The target is an antibiotic biosynthesis monooxygenase from Actinomycetes.

Target sequence: MPTVVATIWPKAEHRQAVVDVFRAVVPKVHEEDGCELYALHEADDRLVLVEQWTSGDALQAHLDGPTIVELNAGLNGRTERQADVVIMSPVPLGDPGKGVVVG

Starting nanobody, numbered sequentially along the chain: EVQLVESGGGLVQPGGSLRLSCTTSTSLSNFYRLGWYRQAPGKQRELVASILGETITKYADSMKGRFTISRDNARNTVFLEMNNLTTEDTAVYYCNAKSLYPPSPKSEYWGQGTQVTVSS

Modelled complex:
Amino acid sequence: MPTVVATIWPKAEHRQAVVDVFRAVVPKVHEEDGCELYALHEADDRLVLVEQWTSGDALQAHLDGPTIVELNAGLNGRTERQADVVIMSPVPLGDPGKGVVVG
Amino acid sequence: EVQLVESGGGLVQPGGSLRLSCTTSTSLSNFYRLGWYRQAPGKQRELVASILGETITKYADSMKGRFTISRDNARNTVFLEMNNLTTEDTAVYYCNAKSLYPPSPKSEYWGQGTQVTVSS
């Protein structure tokens, strides 16, 4: 059950435009098979997605799918650098409600 | 320009082992997926093994337990360790890499391939 953290660095003048791209795309990602969590977060200079997928196959289908094509098209020219994508496996520790990312 | 270069192919007897290497011209961290494919004469190219991110591996059913994909980030190299080879494993083996948002116009890259021949 992979967990993903993806970091996007919008150009300052395009930050709202990038958020608006996600406003259009996020509901579509939530309809994809195996999407357990796809949650956009803001920090001072970056946006961060926290994601949970039921399987590596579901994540692979998402990454090869039309929502990623739409996202990349909307972000083109609007970011400081290439997005950083970290794909992780949970290390379940302590209380299951607090020790793993839940959707 | 991203380049992938395979090596380590050759002739091996049935039951033997080989280790294939794929060296990339850029950091492996630029790719969300790294993999090995193969194409036997007269057949379609097929997945052998892939790594999604750092640790999530997938193997074609017929390779499970015999083949191991791994990566060495320091050397920008992806490996395929192949054990207990049979004549059905004879093929050209290709390294493959995908990036999510490229610094270039391409998002998928292929090597030239390395020949593996399993025969007595």

All structures and binding effects described here were predicted by computation, not measured at the bench.

The first step was S99L, in the binder's CDR3, where Ser99 only grazed the target's Gln82. The mutation was predicted to make the binder more potent, and this design became the current lead. Leu99 packed against Gln82, probably because it reached further, and the backbone of neighbouring Leu100 gained a hydrogen bond to the same residue.

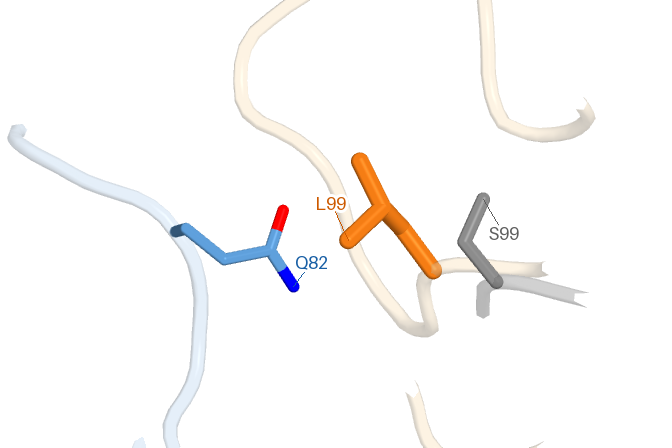
S99L beside target Gln82, with the old side chain in gray, the new one in orange and the target in blue. In every panel, a dashed line is a polar contact in that particular model; the description keeps to bonds found in a majority of the models.

Next came L52E with L100R. In CDR2, Leu52 lay against target Leu59, Leu63 and Ile87, while Leu100 touched target Leu63, Ile68 and Val85. The pair was computed to be strongly unfavorable for binding and was dropped. No reliable pose emerged; placing charges against two hydrophobic patches was the likely problem.

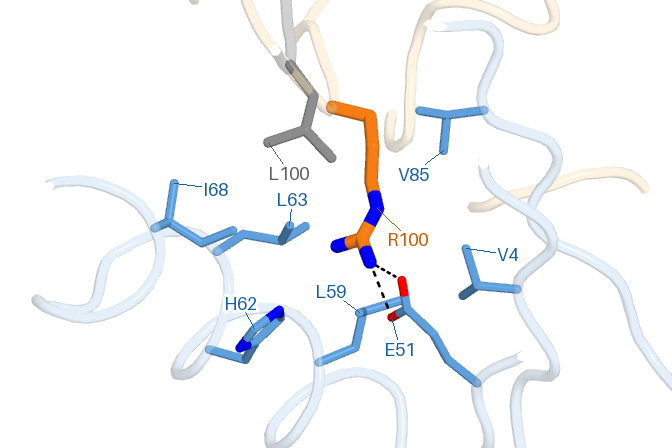
L100R among target residues including Leu59, Leu63, Ile68 and Val85.

L100Q then changed only the leucine facing target Leu63, Ile68 and Val85. The complex was expected to form far less readily than with the current lead. Gln100 kept just the Val85 contact, suggesting that this patch suited even a neutral polar side chain poorly.

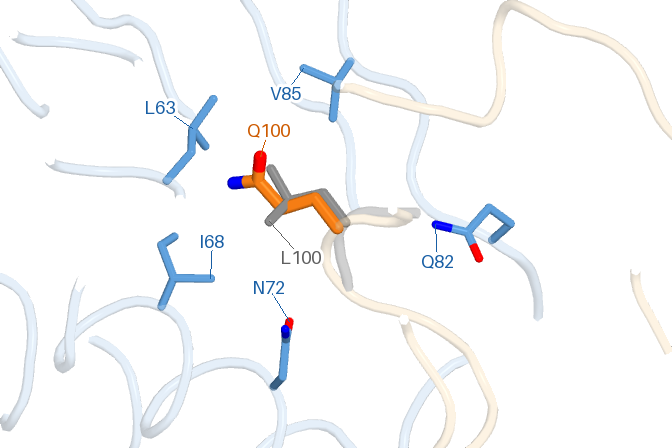
L100Q with target Leu63, Ile68, Asn72, Gln82 and Val85.

The following step combined R33L and Y101F. Arg33, in CDR1, made a hydrogen bond to target Gln60 and a salt bridge to Asp64. The binder's Tyr101 sat in a target pocket lined by Ile8, Leu49, Ile68, Leu71, Leu75 and Ala83, hydrogen-bonded to Tyr38. Predicted potency rose, and both mutations entered the current lead. Leu33 only brushed Gln60, while Phe101 kept most of the pocket contacts and the binder's Leu100 formed a main-chain hydrogen bond with target Ala83. So nonpolar a pocket may not have needed the hydroxyl, though neither mutation was tested alone.

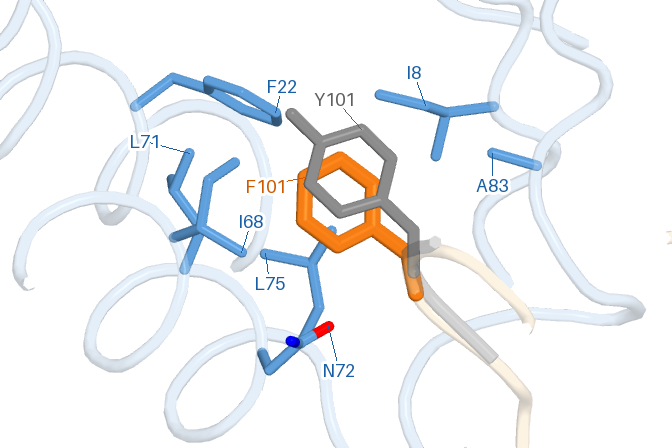
Y101F amid target residues including Ile8, Phe22, Ile68, Leu71 and Leu75.

G53L added a side chain where the binder's Gly53 just reached target Ile87. The modelled effect on binding was unfavorable, so glycine stayed. Leu53 did pack along target Val85, Val86 and Ile87, but the binder's Tyr32 came off Val85, perhaps crowded out by the added bulk.

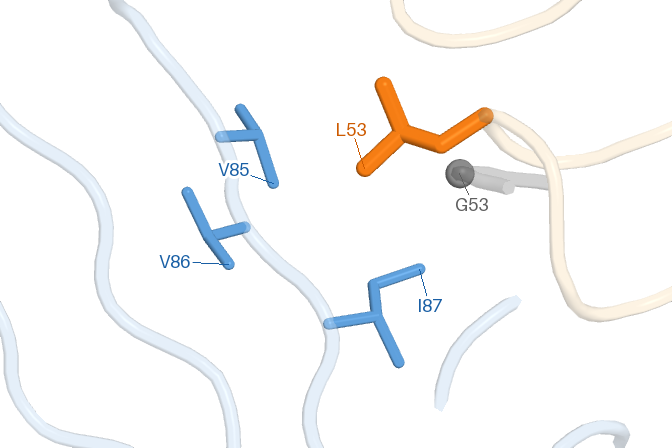
G53L alongside target Val85, Val86 and Ile87.

Y32D and S104N were tried together. The binder's Tyr32 rested on target Leu63 and Val85, and its Ser104 skimmed target Asn76. The complex was predicted to form much less readily. The pose shifted, and although Asn104 met target Gln82 and Ala83, Asp32 hardly reached Val85. Trading a ring for a carboxylate beside hydrophobic residues was plausibly costly.

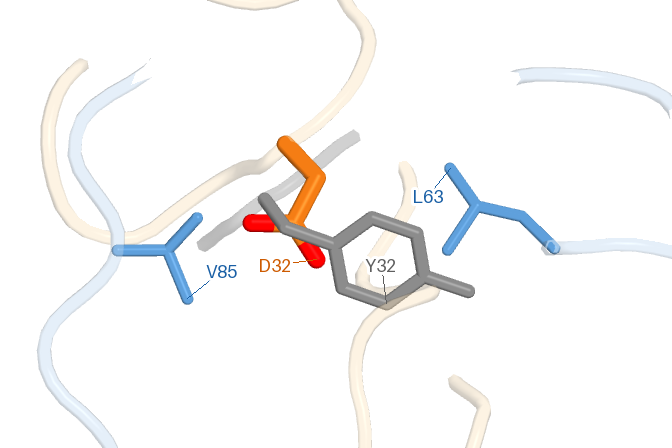
Y32D with target Leu63 and Val85.

S104N was then paired with S29Y, the two binder serines having only glancing contact with target Asn76 and Asp84, respectively. Computed potency was about equal to that of the current lead, which was retained. Tyr29 found no stable partner, and Asn104 merely grazed Asn76. That tolerance pointed to Y32D as the likelier cause of the previous loss.

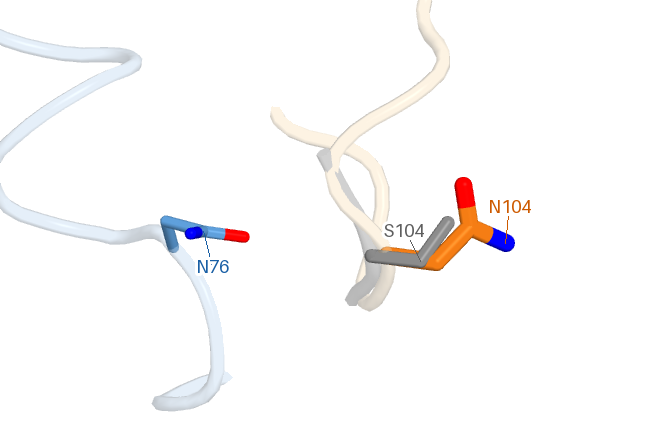
S104N near target Asn76.

L52F put a ring in place of the binder leucine that now touched target Leu59, Gln60, Leu63 and Ile87. The prediction for binding was strongly unfavorable. Phe52 lost Leu59, and in CDR3, Leu100 lost its packing and main-chain bond with target Ala83. The larger side chain may have kept the binder from seating closely.

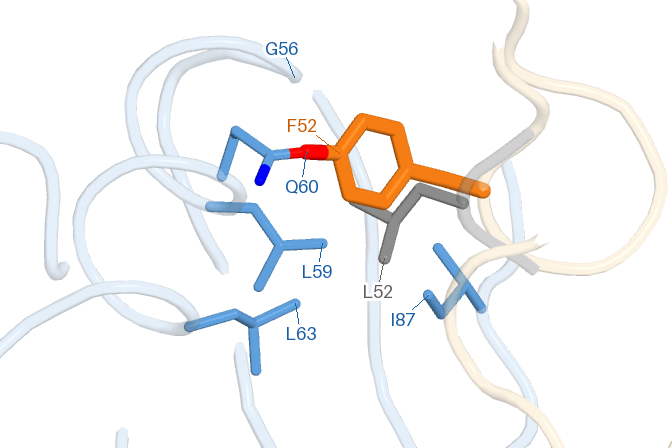
L52F with target Gly56, Leu59, Gln60, Leu63 and Ile87.

L52I with L99W altered that same leucine and the one resting on target Gln82. In the model, the complex formed far less readily. Ile52 held target Gln60 and Ile87 but neither Leu59 nor Leu63, and Trp99 found no partner beyond Gln82. Altered branching, extra bulk or both could have been responsible.

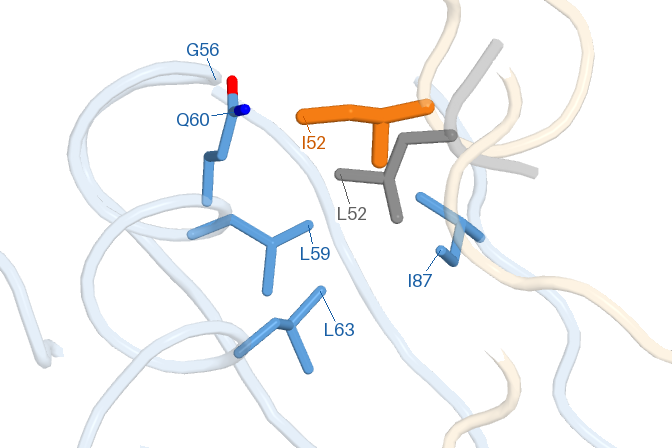
L52I with target Gly56, Leu59, Gln60, Leu63 and Ile87.

L52G removed altogether the side chain spanning target Leu59, Gln60, Leu63 and Ile87. It was expected to leave the binder less potent than the current lead. Gly52 kept only faint contact with Gln60 and Ile87, presumably leaving the hydrophobic patch uncovered.

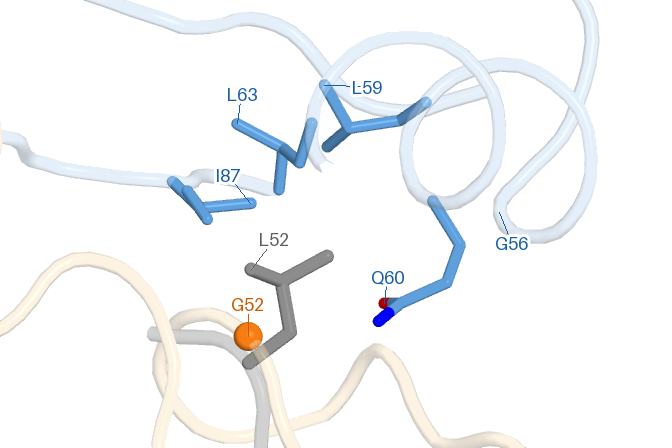
L52G opposite target Gly56, Leu59, Gln60, Leu63 and Ile87.

The next step joined Y32L to P103D. The binder's Tyr32 lay on target Leu63 and Val85, while its Pro103 packed against target Glu80 and Arg81 and made a main-chain bond with Gly77. The combination was predicted to be unfavorable. Leu32 kept the tyrosine's partners and added target Ile87, and Asp103 hydrogen-bonded to target Gln82. These contacts did not explain the decline, although the binder's Leu100 and Phe101 lost target Ala83 and Ile68, respectively.

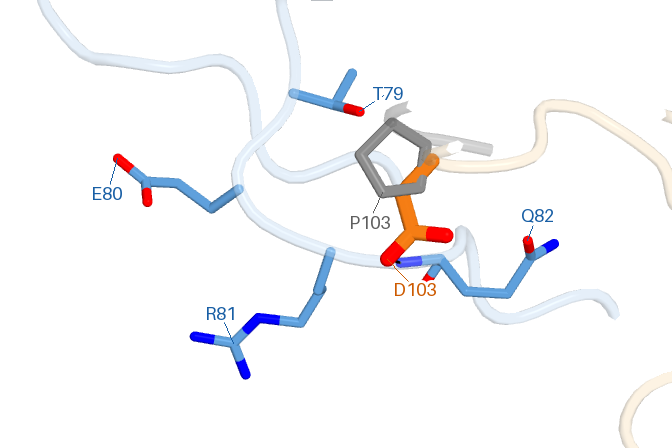
P103D beside target Thr79, Glu80, Arg81 and Gln82.

Y32P alone replaced the ring lying on target Leu63 and Val85. The complex was expected to form less readily, and the current lead stood. Pro32 reached only Val85, and the binder's Leu52 also lost Leu63. Proline was probably too short to cover this surface and may have constrained CDR1.

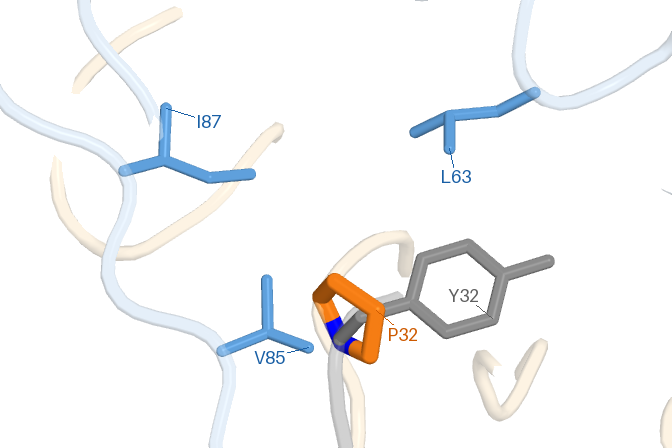
Y32P with target Leu63, Val85 and Ile87.

F101K changed the binder residue nestled among target Ile8, Ile68, Leu71, Asn72, Leu75 and Ala83. Modelled potency fell. Lys101 lay outside the pocket, just brushing target Gln82, and the pose shifted, as one would expect if burying a charge there cost too much.

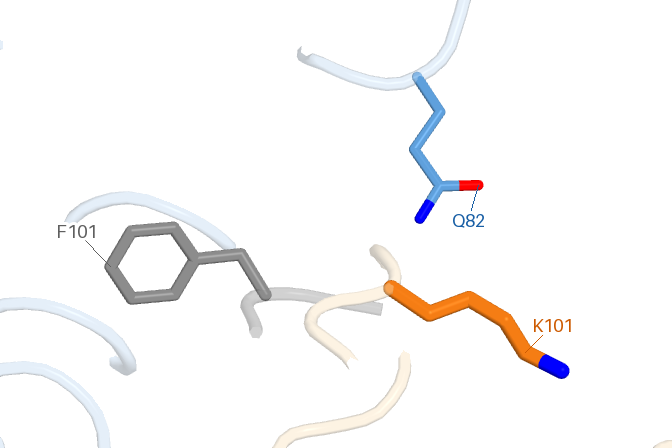
F101K near target Gln82, with the old binder laid onto the new pose.

L52Y and F101P then changed both the leucine over target Leu59 and Leu63 and the ring in the pocket. The computed effect on binding was highly unfavorable. In a shifted pose, Tyr52 hydrogen-bonded to target Asp57 and Gln60, while Pro101 touched only target Leu63 and Ile68. The new polar bonds apparently could not repay the lost hydrophobic packing.

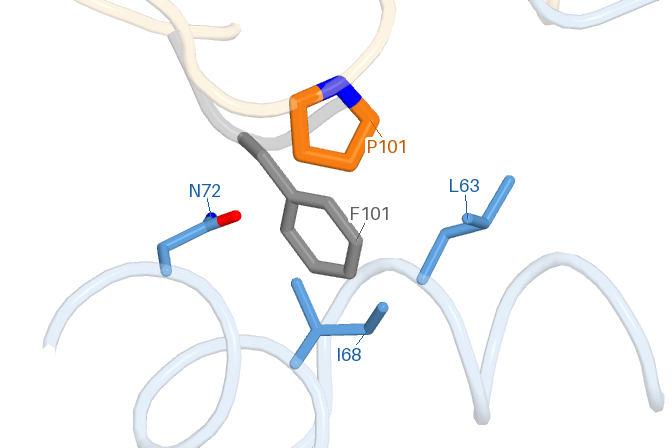
F101P with target Leu63, Ile68 and Asn72, the old binder superposed on the new pose.

P103R replaced the binder proline lying against Gly77, Glu80 and Arg81 of a target loop. The complex was predicted to form more readily, and this design became the current lead. Arg103 hydrogen-bonded to target Thr79 and the backbones of Thr79 and Glu80, and packed along Arg81 and Gln82. In CDR1, Ser29 gained hydrogen bonds to target Asp84 and Val85, and Asn30 to target Ala83. No salt bridge appeared at Arg103, so its reach and hydrogen-bond donors were the likelier explanation.

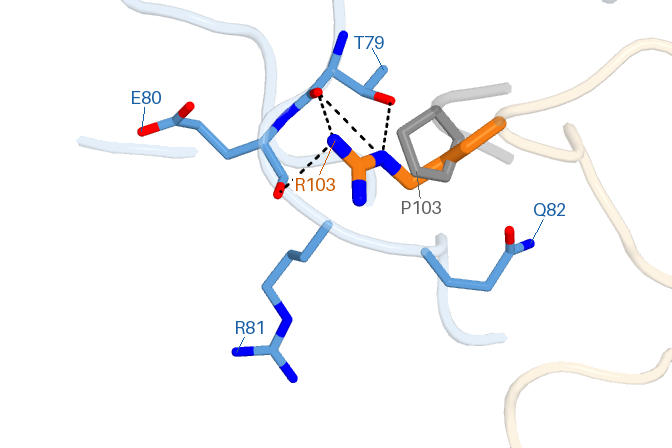
P103R beside target Thr79, Glu80, Arg81 and Gln82.

F101L followed, at a ring now contacting target Ile8, Phe22, Leu49, Ile68, Leu71, Leu75 and Ala83. The binder was predicted to be far less potent than the current lead. Leu101 touched only target Gln82 and Ala83, and the binder's Ser29 lost its new hydrogen bonds. Hydrophobicity alone seemed insufficient without the ring's size and shape.

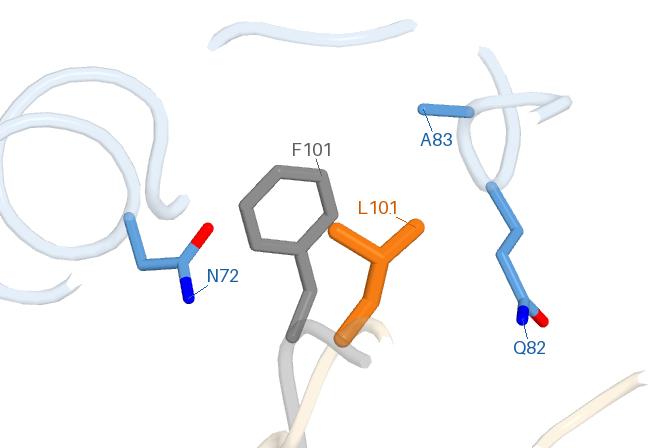
F101L with target Asn72, Gln82 and Ala83, the old binder laid onto the new pose.

L52I was then tried by itself, with Leu52 now sitting on target Gly56, Leu59 and Ile87. It was modelled as unfavorable for binding, so leucine stayed. Ile52 touched target Gln60 and Ile87 but missed Leu59, as had every other replacement with a usable pose. Leucine's particular shape appeared to matter.

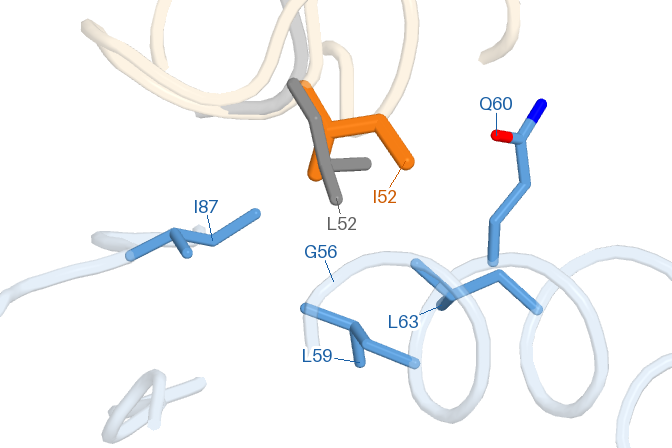
L52I among target Gly56, Leu59, Gln60, Leu63 and Ile87.

K106N changed a CDR3 lysine that had no lasting contact with the target. The complex was expected to form about as readily, and the mutation was not kept. Asn106 found no partner either, consistent with a position outside the interface.

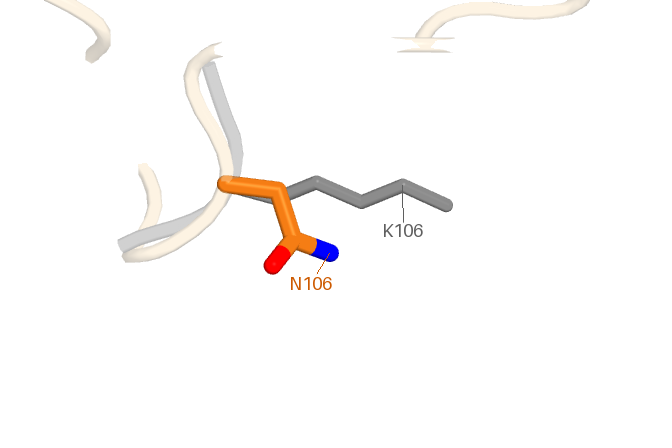
K106N, with no target residue near enough to be drawn.

The best design carried R33L, S99L, Y101F and P103R. It was predicted to bind far better than the starting nanobody, with a confidently modelled interface.

Its sequence: EVQLVESGGGLVQPGGSLRLSCTTSTSLSNFYLLGWYRQAPGKQRELVASILGETITKYADSMKGRFTISRDNARNTVFLEMNNLTTEDTAVYYCNAKLLFPRSPKSEYWGQGTQVTVSS

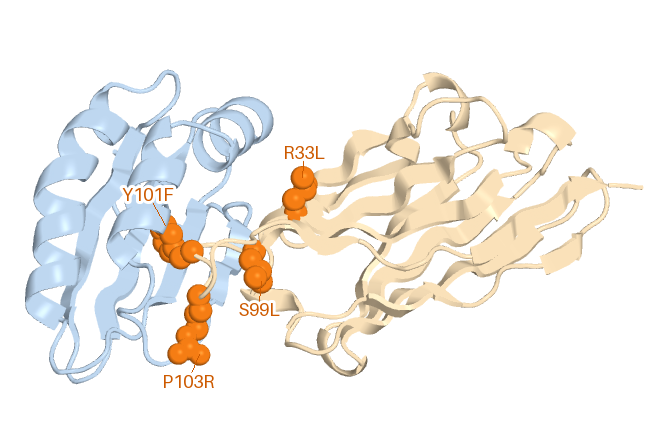
The whole final complex, with the target in pale blue, the binder in pale orange and the side chains that differ from the start as orange spheres.

For this target, the predictions favored a binder built around closely fitted hydrophobic side chains. These were phenylalanine at binder position 101 for the pocket around target Ile8, Leu71 and Leu75, leucine at 100 against target Val85, and leucine at 52 against target Leu59 and Ile87. Around them, the preferred residues were tyrosine at 32 over target Leu63, leucine at 99 on target Gln82, and arginine at 103 to hydrogen-bond with the target loop from Thr79 to Gln82. The binder's Lys58 and Lys98 formed salt bridges with target Asp57 and Asp64, although their worth was never tested.

The predictions argued against polar residues at 100, lysine or smaller side chains at 101, proline at 32, added bulk at 53 and every replacement tried at 52. At 52 and 101, even swapping one hydrophobic residue for another weakened predicted binding, so shape appeared to matter as well as chemistry.